User: What surface does this nanobody cover on its target, a DUF2513 domain-containing protein from Alphaproteobacteria?

Target: MKNDVELTKTILRKIRDRADTSPKELQIEGFDPELVARHVERLHDDGLIVGTRFRTYDSPADRVLVRDLTTDGHLFLNAIETGDVWARIKAALSPSEIGSISLRELGDIARELASKAIKKKMGLD

Starting nanobody: QVQLVESGGGLVQAGGSLRLSCAASGFTLDRYITYWYRQAPGKEREWVAAISYTGRDTEYADSVKGRFTISRDNAKNTVYLQMNSLKPEDTAVYYCYVNLGKEYWGQGTQVTVSA

Computed backbone of the complex, before any changes:
């Protein structure tokens, strides 16, 4: 399954903006519920989401009852939202390249870019 | 219009049983996972149980495992929660919940378990 970073960002933002930590399945209006479930399962497996996995054989993806972002999930979202980090990733990588790298690798790249941007602003480069 | 209506709540003594129903209208439950939640006074709403859309897969919160059974009847567009060996700690308003891209909660049904 291709990695859709825009959908991933939308998912993480929705979790961050929730009023409570009650575990719930996440769905995004206008998106295929199965596609959303696959992304959420991957985010949970990658350690970005706190939740309870509901194993189901009725569909290709297990459901995750989402509570919150992990520390790594917050860091990832903050990094891709920092300045022009996401715009820089999109300018340097084709859509095919972005879709083929792992969320862990993309998170590492985003955090490095965010760190470099902050250091440059502070004169530490 | 999407609607979930819970019923079957009431007052019961500890050790007793109740069966809750969640009837859905405006959509069919056979494409969605259905959940039971509960909320005791002064506490956050907590998850209780989930059932897959065919009923093949179920999962429970640790606090209710072995005592509660979730089931479904797709022909009646209804999900059930059989609650056995009830404890005072099970006292709460019980809600059914689905996420269709937008969240839908029932109005809730009160369960009160006396010591």
């Amino acid at each position: 399954m291709k990695n859709d970073v825009e959908l991933t960002k939308t998912i993480l933002r929705k979790i961050r903006d929730r009023a409570d930590t009650s575990p719930k399945e996440l769905q995004i209006e206008g998106f295929d519920p199965e596609l959303v479930a696959r992304h959420v399962e991957r985010l949970h497996d990658d350690g970005l989401i706190v939740g309870t996995r509901f194993r189901t054989y009725d569909s290709p993806a297990d459901r995750v009852l989402v509570r919150d972002l992990t520390t790594d999930g917050h860091l990832f979202l903050n990094a891709i939202e920092t300045g022009d980090v996401w715009a820089r990733i999109k300018a340097a990588l084709s859509p095919s390249e972005i879709g083929s790298i792992s969320l862990r690798e993309l998170g590492d790249i985003a955090r490095e870019l965010a760190s470099k941007a902050i250091k440059k602003k502070m004169g530490l480069d | 219009q999407v609607q979930l209506v819970e019923s079957g709540g009431g007052l019961v003594q500890a050790g007793g049983s109740l069966r809750l129903s969640c009837a859905a209208s405006g959509f069919t439950l056979d494409r969605y996972i259905t959940y039971w939640y509960r909320q005791a006074p002064g506490k956050e709403r907590e998850w209780v149980a989930a059932i897959s859309y065919t009923g093949r897969d179920t999962e429970y919160a640790d606090s209710v495992k072995g005592r509660f059974t979730i089931s479904r009847d797709n022909a009646k567009n209804t999900v059930y929660l059989q609650m056995n060996s009830l404890k005072p700690e099970d006292t709460a308003v019980y809600y059914c919940y689905v996420n269709l891209g937008k969240e839908y909660w029932g109005q809730g049904t009160q369960v009160t378990v006396s010591a």

Model: It covers the target loop from Pro23 to Gln27 and a neighbouring patch of Phe54, Tyr57, Arg63 and Leu65. Numbering is sequential along each chain, not by an antibody scheme. All structures and binding changes here are computed, not measured in the lab.

User: What do R56K and D57L do in CDR2?

Model: Predicted binding is reduced, so the starting design remains the running best. Binder Arg56 rests against target Tyr57, a contact lysine loses. Binder Leu57 reaches along target Phe54 to Tyr57, where aspartate meets only Phe54. Arginine's flat end may suit the tyrosine ring, but either mutation could be responsible.

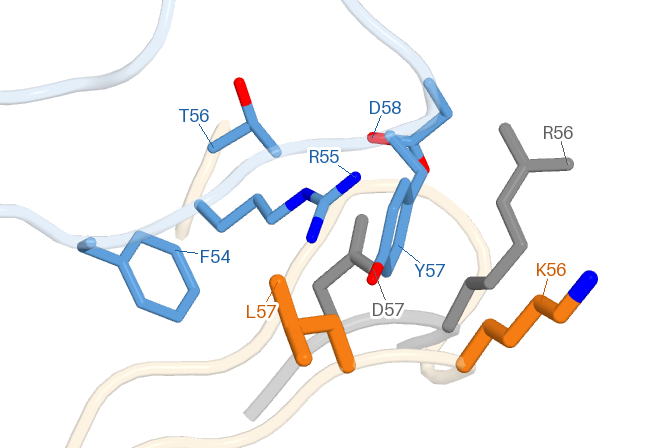
R56K and D57L beside target Phe54 to Asp58, with old side chains gray, new ones orange and target residues blue. The close-ups each come from a single predicted structure, whose polar contacts are dashed; the text follows the consensus of the predictions, so the two can differ.

User: What about N99P and L100Y in CDR3?

Model: Predicted affinity increases, and this candidate becomes the running best. Binder position 99 trades packing against target Gln27 for Glu25. Binder Tyr100 grazes target Gln27, whereas leucine has no steady partner. Elsewhere, binder Arg45 gains a hydrogen bond to target Ser22. Proline may stiffen the loop in a useful shape.

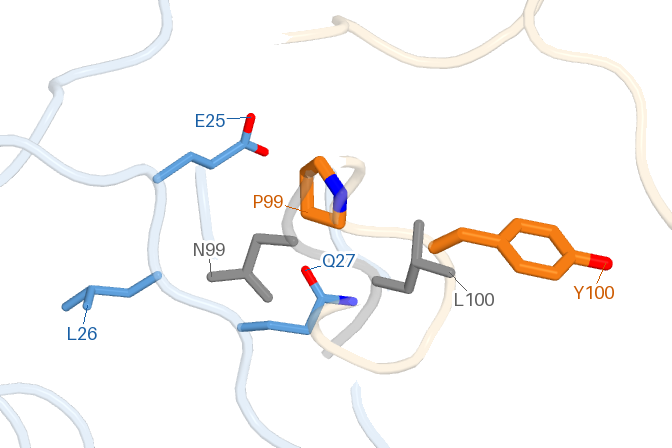
N99P and L100Y near target Glu25, Leu26 and Gln27.

User: And I51T in CDR2 with G101F in CDR3?

Model: The pair is predicted to stabilize the complex, and both carry forward. Binder Gly101 only skims the surface, while Phe101 lies against target Phe31, Asp32 and Pro33 and forms a backbone-to-backbone hydrogen bond with Gly30. Binder Tyr100 also gains a backbone hydrogen bond to target Gln27. Binder position 51 hardly meets target Phe54 either way, so the new contacts lie in CDR3, though neither mutation is tested alone.

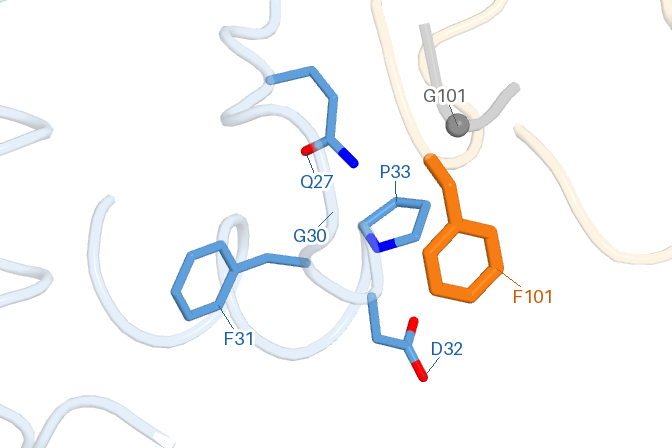
G101F with target Gln27 and Gly30 to Pro33.

User: How do A50L and D57L fare in CDR2?

Model: They bring a large predicted loss. In the running best, binder Ala50 sits against target Phe54, and binder Asp57 hydrogen-bonds to the backbone of target Tyr57. The candidate cannot be placed reliably. Leucine may crowd position 50, and its side chain cannot supply the bond at 57.

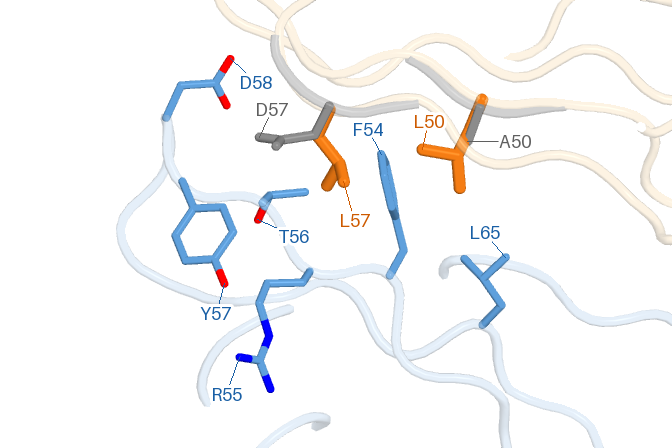
A50L and D57L laid onto the earlier pose, with target Phe54 to Asp58 and Leu65.

User: What about S52V and T54I in the same loop?

Model: Predicted affinity decreases sharply. Binder Ser52 and Thr54 both hydrogen-bond to target Asp58. No dependable pose emerges for the candidate, but replacing hydroxyls with hydrocarbon plausibly deprives that carboxylate of partners.

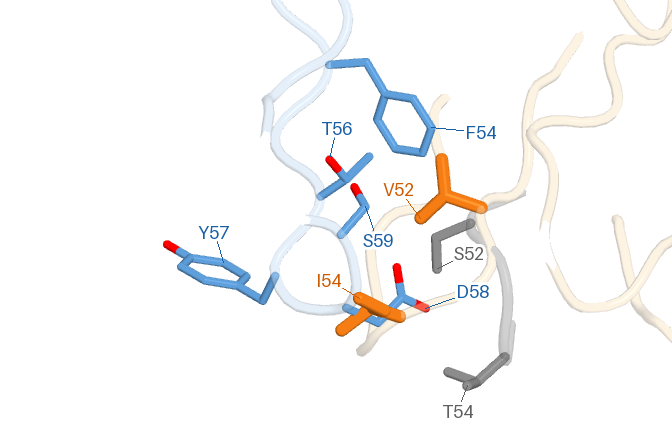
S52V and T54I laid onto the earlier pose, with target Phe54 and Thr56 to Ser59.

User: And R56I in CDR2 with Y100L in CDR3?

Model: This candidate is expected to reduce affinity. Binder Ile56 keeps arginine's contact with target Tyr57, but binder Leu100 loses the backbone hydrogen bond to target Gln27. The nanobody also shifts, breaking the bond from its Tyr37 to the backbone of target Pro23, so the cost may be spread out.

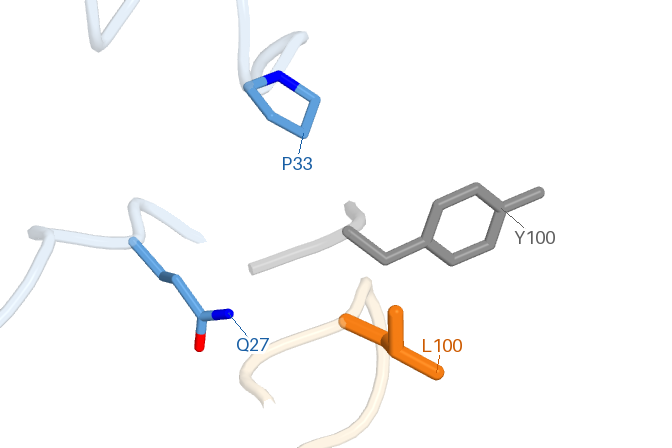
Y100L beside target Gln27 and Pro33.

User: What happens with I33V in CDR1 and Y53R in CDR2?

Model: Predicted binding is improved, giving a new running best. Binder Val33 retains isoleucine's packing against target Phe54 and Arg63. Binder Arg53 gives up tyrosine's hydrogen bonds to target Glu34 and Arg63, but stays against Asp58 and bonds to its backbone. A positive charge near that aspartate may help. Still, binder Phe101 loses its packing along target Phe31 to Pro33, and the contacts do not readily explain the gain.

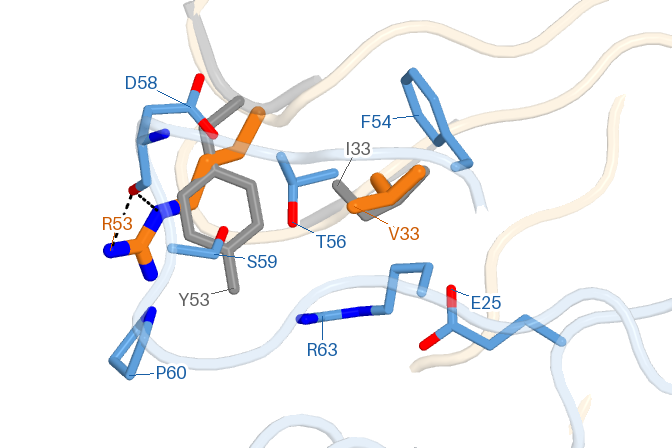
I33V and Y53R among target residues including Phe54, Asp58 and Arg63.

User: How about R53T and T54N in CDR2?

Model: They are predicted to destabilize the complex greatly. Binder Arg53 and Thr54 both hold target Asp58. In the shifted pose, binder Thr53 has no stable partner and Asn54 merely brushes target Tyr57, which suggests that the hold on the aspartate matters.

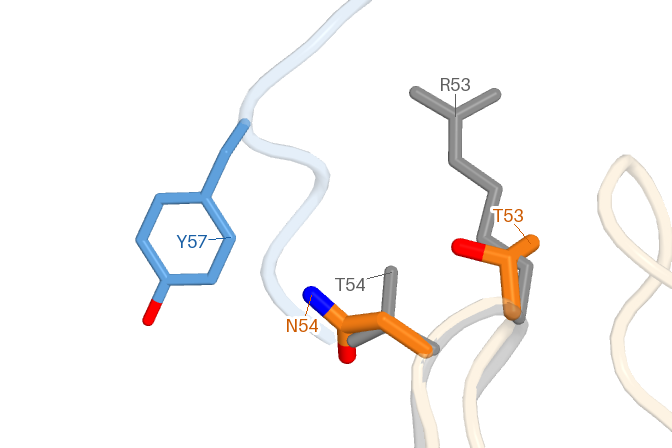
R53T and T54N near target Tyr57, with the old binder laid onto the new pose.

User: And Y100Q with F101L in CDR3?

Model: The result is a predicted loss. Binder Gln100 meets target Pro33 instead of bonding to Gln27, and binder Leu101 loses phenylalanine's hold on target Gly30. The aromatic side chains may help position the loop for those backbone bonds.

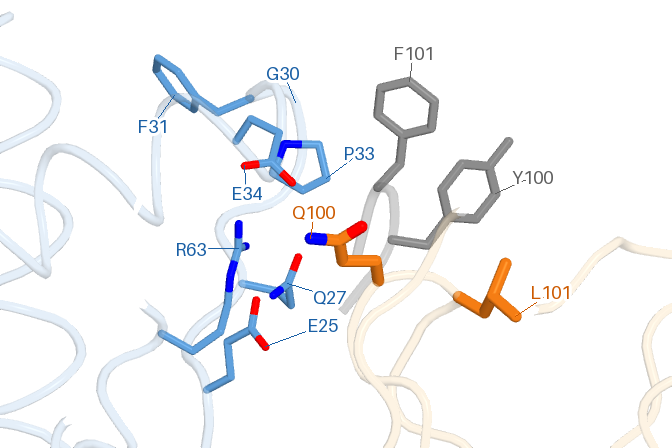
Y100Q and F101L among target residues including Gln27, Gly30 and Pro33.

User: What do D57E in CDR2 and K102G in CDR3 do?

Model: Predicted binding is essentially unchanged, and the running best stays. Like aspartate, binder Glu57 bonds to the backbone of target Tyr57, despite the like charge of nearby Asp58. Binder Gly102 gives up lysine's packing against target Glu29, while binder Phe101 regains target Phe31 to Pro33. These changes may offset each other.

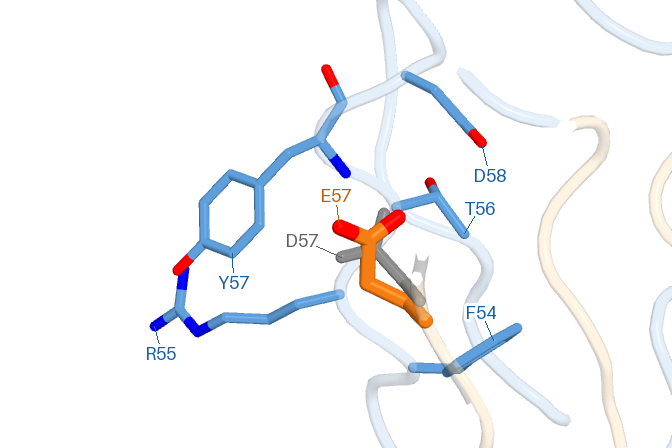
D57E beside target Phe54 to Asp58.

User: What about Y35K in CDR1 with F101Y in CDR3?

Model: Predicted affinity decreases steeply. Binder Tyr35 hydrogen-bonds to target Glu25 and leans on Leu65, while binder Phe101 meets target Gly30. Losing one ring or adding a hydroxyl to the other could disturb the fit, but there is no trustworthy pose to inspect.

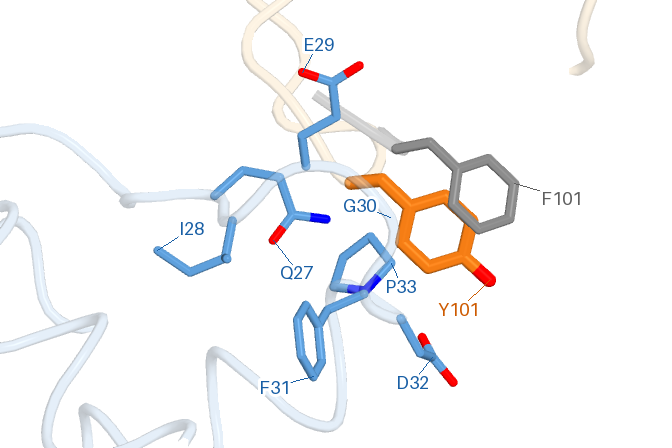
F101Y laid onto the earlier pose, with target Gln27 to Pro33.

User: And T51D with R53L in CDR2?

Model: These are expected to reduce affinity greatly, and the candidate's placement is uncertain. Binder Thr51 scarcely reaches target Phe54, so aspartate might instead upset the nanobody's own packing. Leucine also removes the charge of binder Arg53 beside target Asp58.

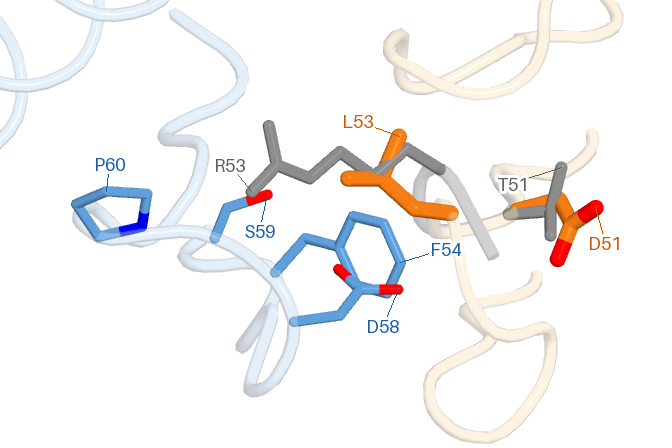
T51D and R53L laid onto the earlier pose, with target Phe54 and Asp58 to Pro60.

User: How do S52D and D57G fare there?

Model: Predicted binding is much reduced. Binder Asp52 replaces serine's hydrogen bond to target Asp58 with a like charge, and binder Thr54 loses its bonds to that residue. Binder Gly57 sheds most of aspartate's contacts. Repulsion and lost packing probably outweigh a new salt bridge from binder Arg53 to target Asp58.

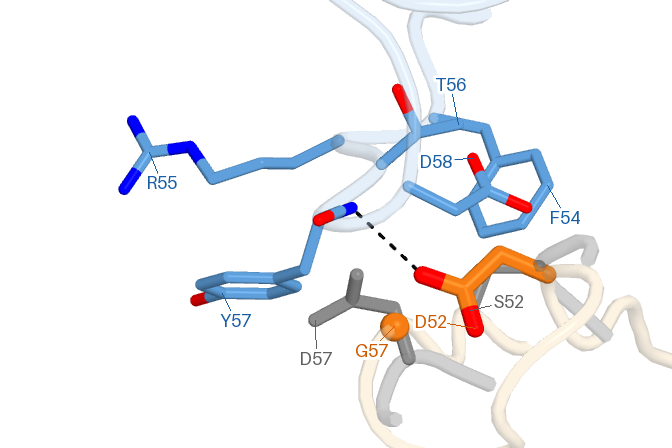
S52D and D57G beside target Phe54 to Asp58.

User: What about Y32I in CDR1 and Y97E in CDR3?

Model: They are predicted to destabilize the complex. Binder Tyr32 rests on target Pro33, while binder Tyr97 lies against target Lys24 and bonds to the Glu25 backbone. Neither replacement keeps a lasting contact, so an opposite charge near the lysine seems a poor substitute for tyrosine's reach.

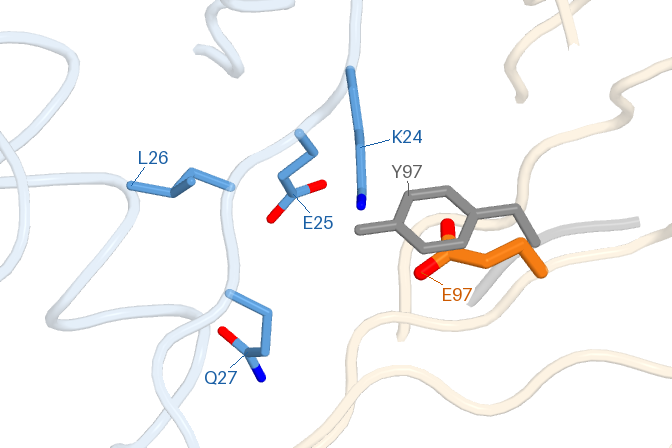
Y97E beside target Lys24 to Gln27.

User: And Y35D in CDR1 with A50S in CDR2?

Model: The predicted loss is large, and no pose is convincing. Aspartate removes the ring of binder Tyr35 and could repel its partner, target Glu25. Serine adds polarity where binder Ala50 meets target Phe54. Either mutation may contribute.

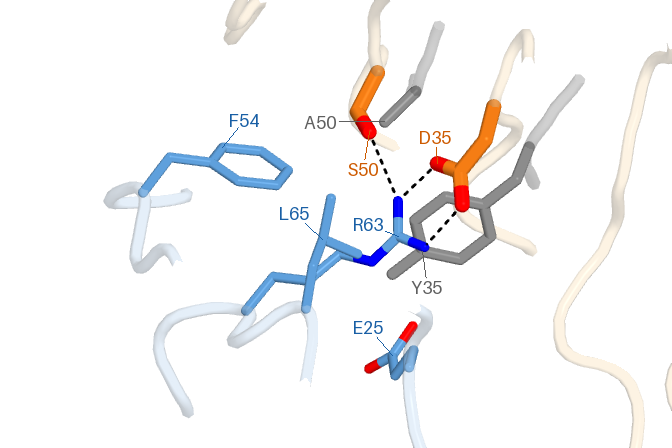
Y35D and A50S with target Glu25, Phe54, Arg63 and Leu65.

User: What do S52P in CDR2 and P99I in CDR3 do?

Model: Predicted affinity decreases greatly. Binder Ile99 keeps proline's contact with target Glu25 and adds Gln27 and Pro33. However, binder Pro52 loses serine's bond to target Asp58, and binder Arg56 and Asp57 lose packing too, suggesting a distorted CDR2.

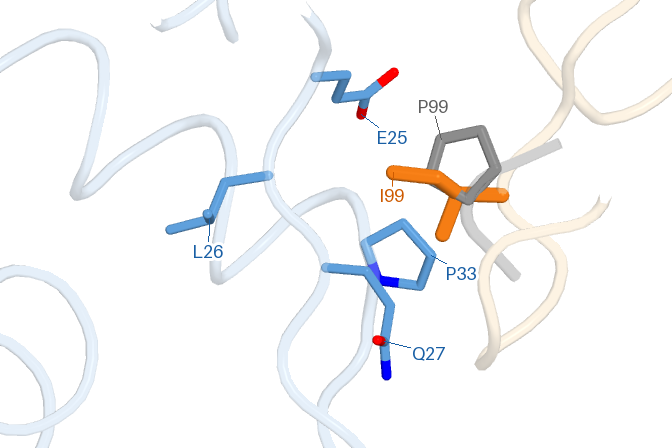
P99I with target Glu25 to Gln27 and Pro33.

User: Which design is best overall?

Model: The candidate carrying I33V, I51T, Y53R, N99P, L100Y and G101F shows a large predicted gain over the start, with a confidently modelled interface.

Its sequence: QVQLVESGGGLVQAGGSLRLSCAASGFTLDRYVTYWYRQAPGKEREWVAATSRTGRDTEYADSVKGRFTISRDNAKNTVYLQMNSLKPEDTAVYYCYVPYFKEYWGQGTQVTVSA

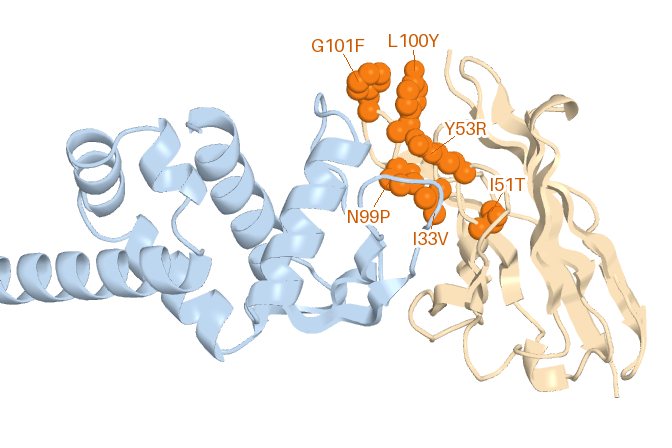
The final complex, with the target pale blue, the binder pale orange and side chains that differ from the start as orange spheres.

User: What does this target want from a binder?

Model: The predictions favor a polar CDR2 around target Asp58: hydroxyls at binder 52 and 54, arginine at 53, and aspartate or glutamate at 57 to reach the backbone of target Tyr57. Against target Phe54, they favor the binder's compact, nonpolar Val33 and Ala50.

Along target Lys24 to Pro33, they favor binder tyrosines at 32, 35, 97 and 100, proline at 99 and phenylalanine at 101. Binder Glu103, never varied, adds salt bridges to target Lys14 and Lys24.

Because the mutations come in pairs, individual preferences remain inferences. The predictions argue against charge at binder 35, bulk at 50, an acid or proline at 52, hydrophobic replacements at 52 to 54, and stripping the aromatic rings from CDR3.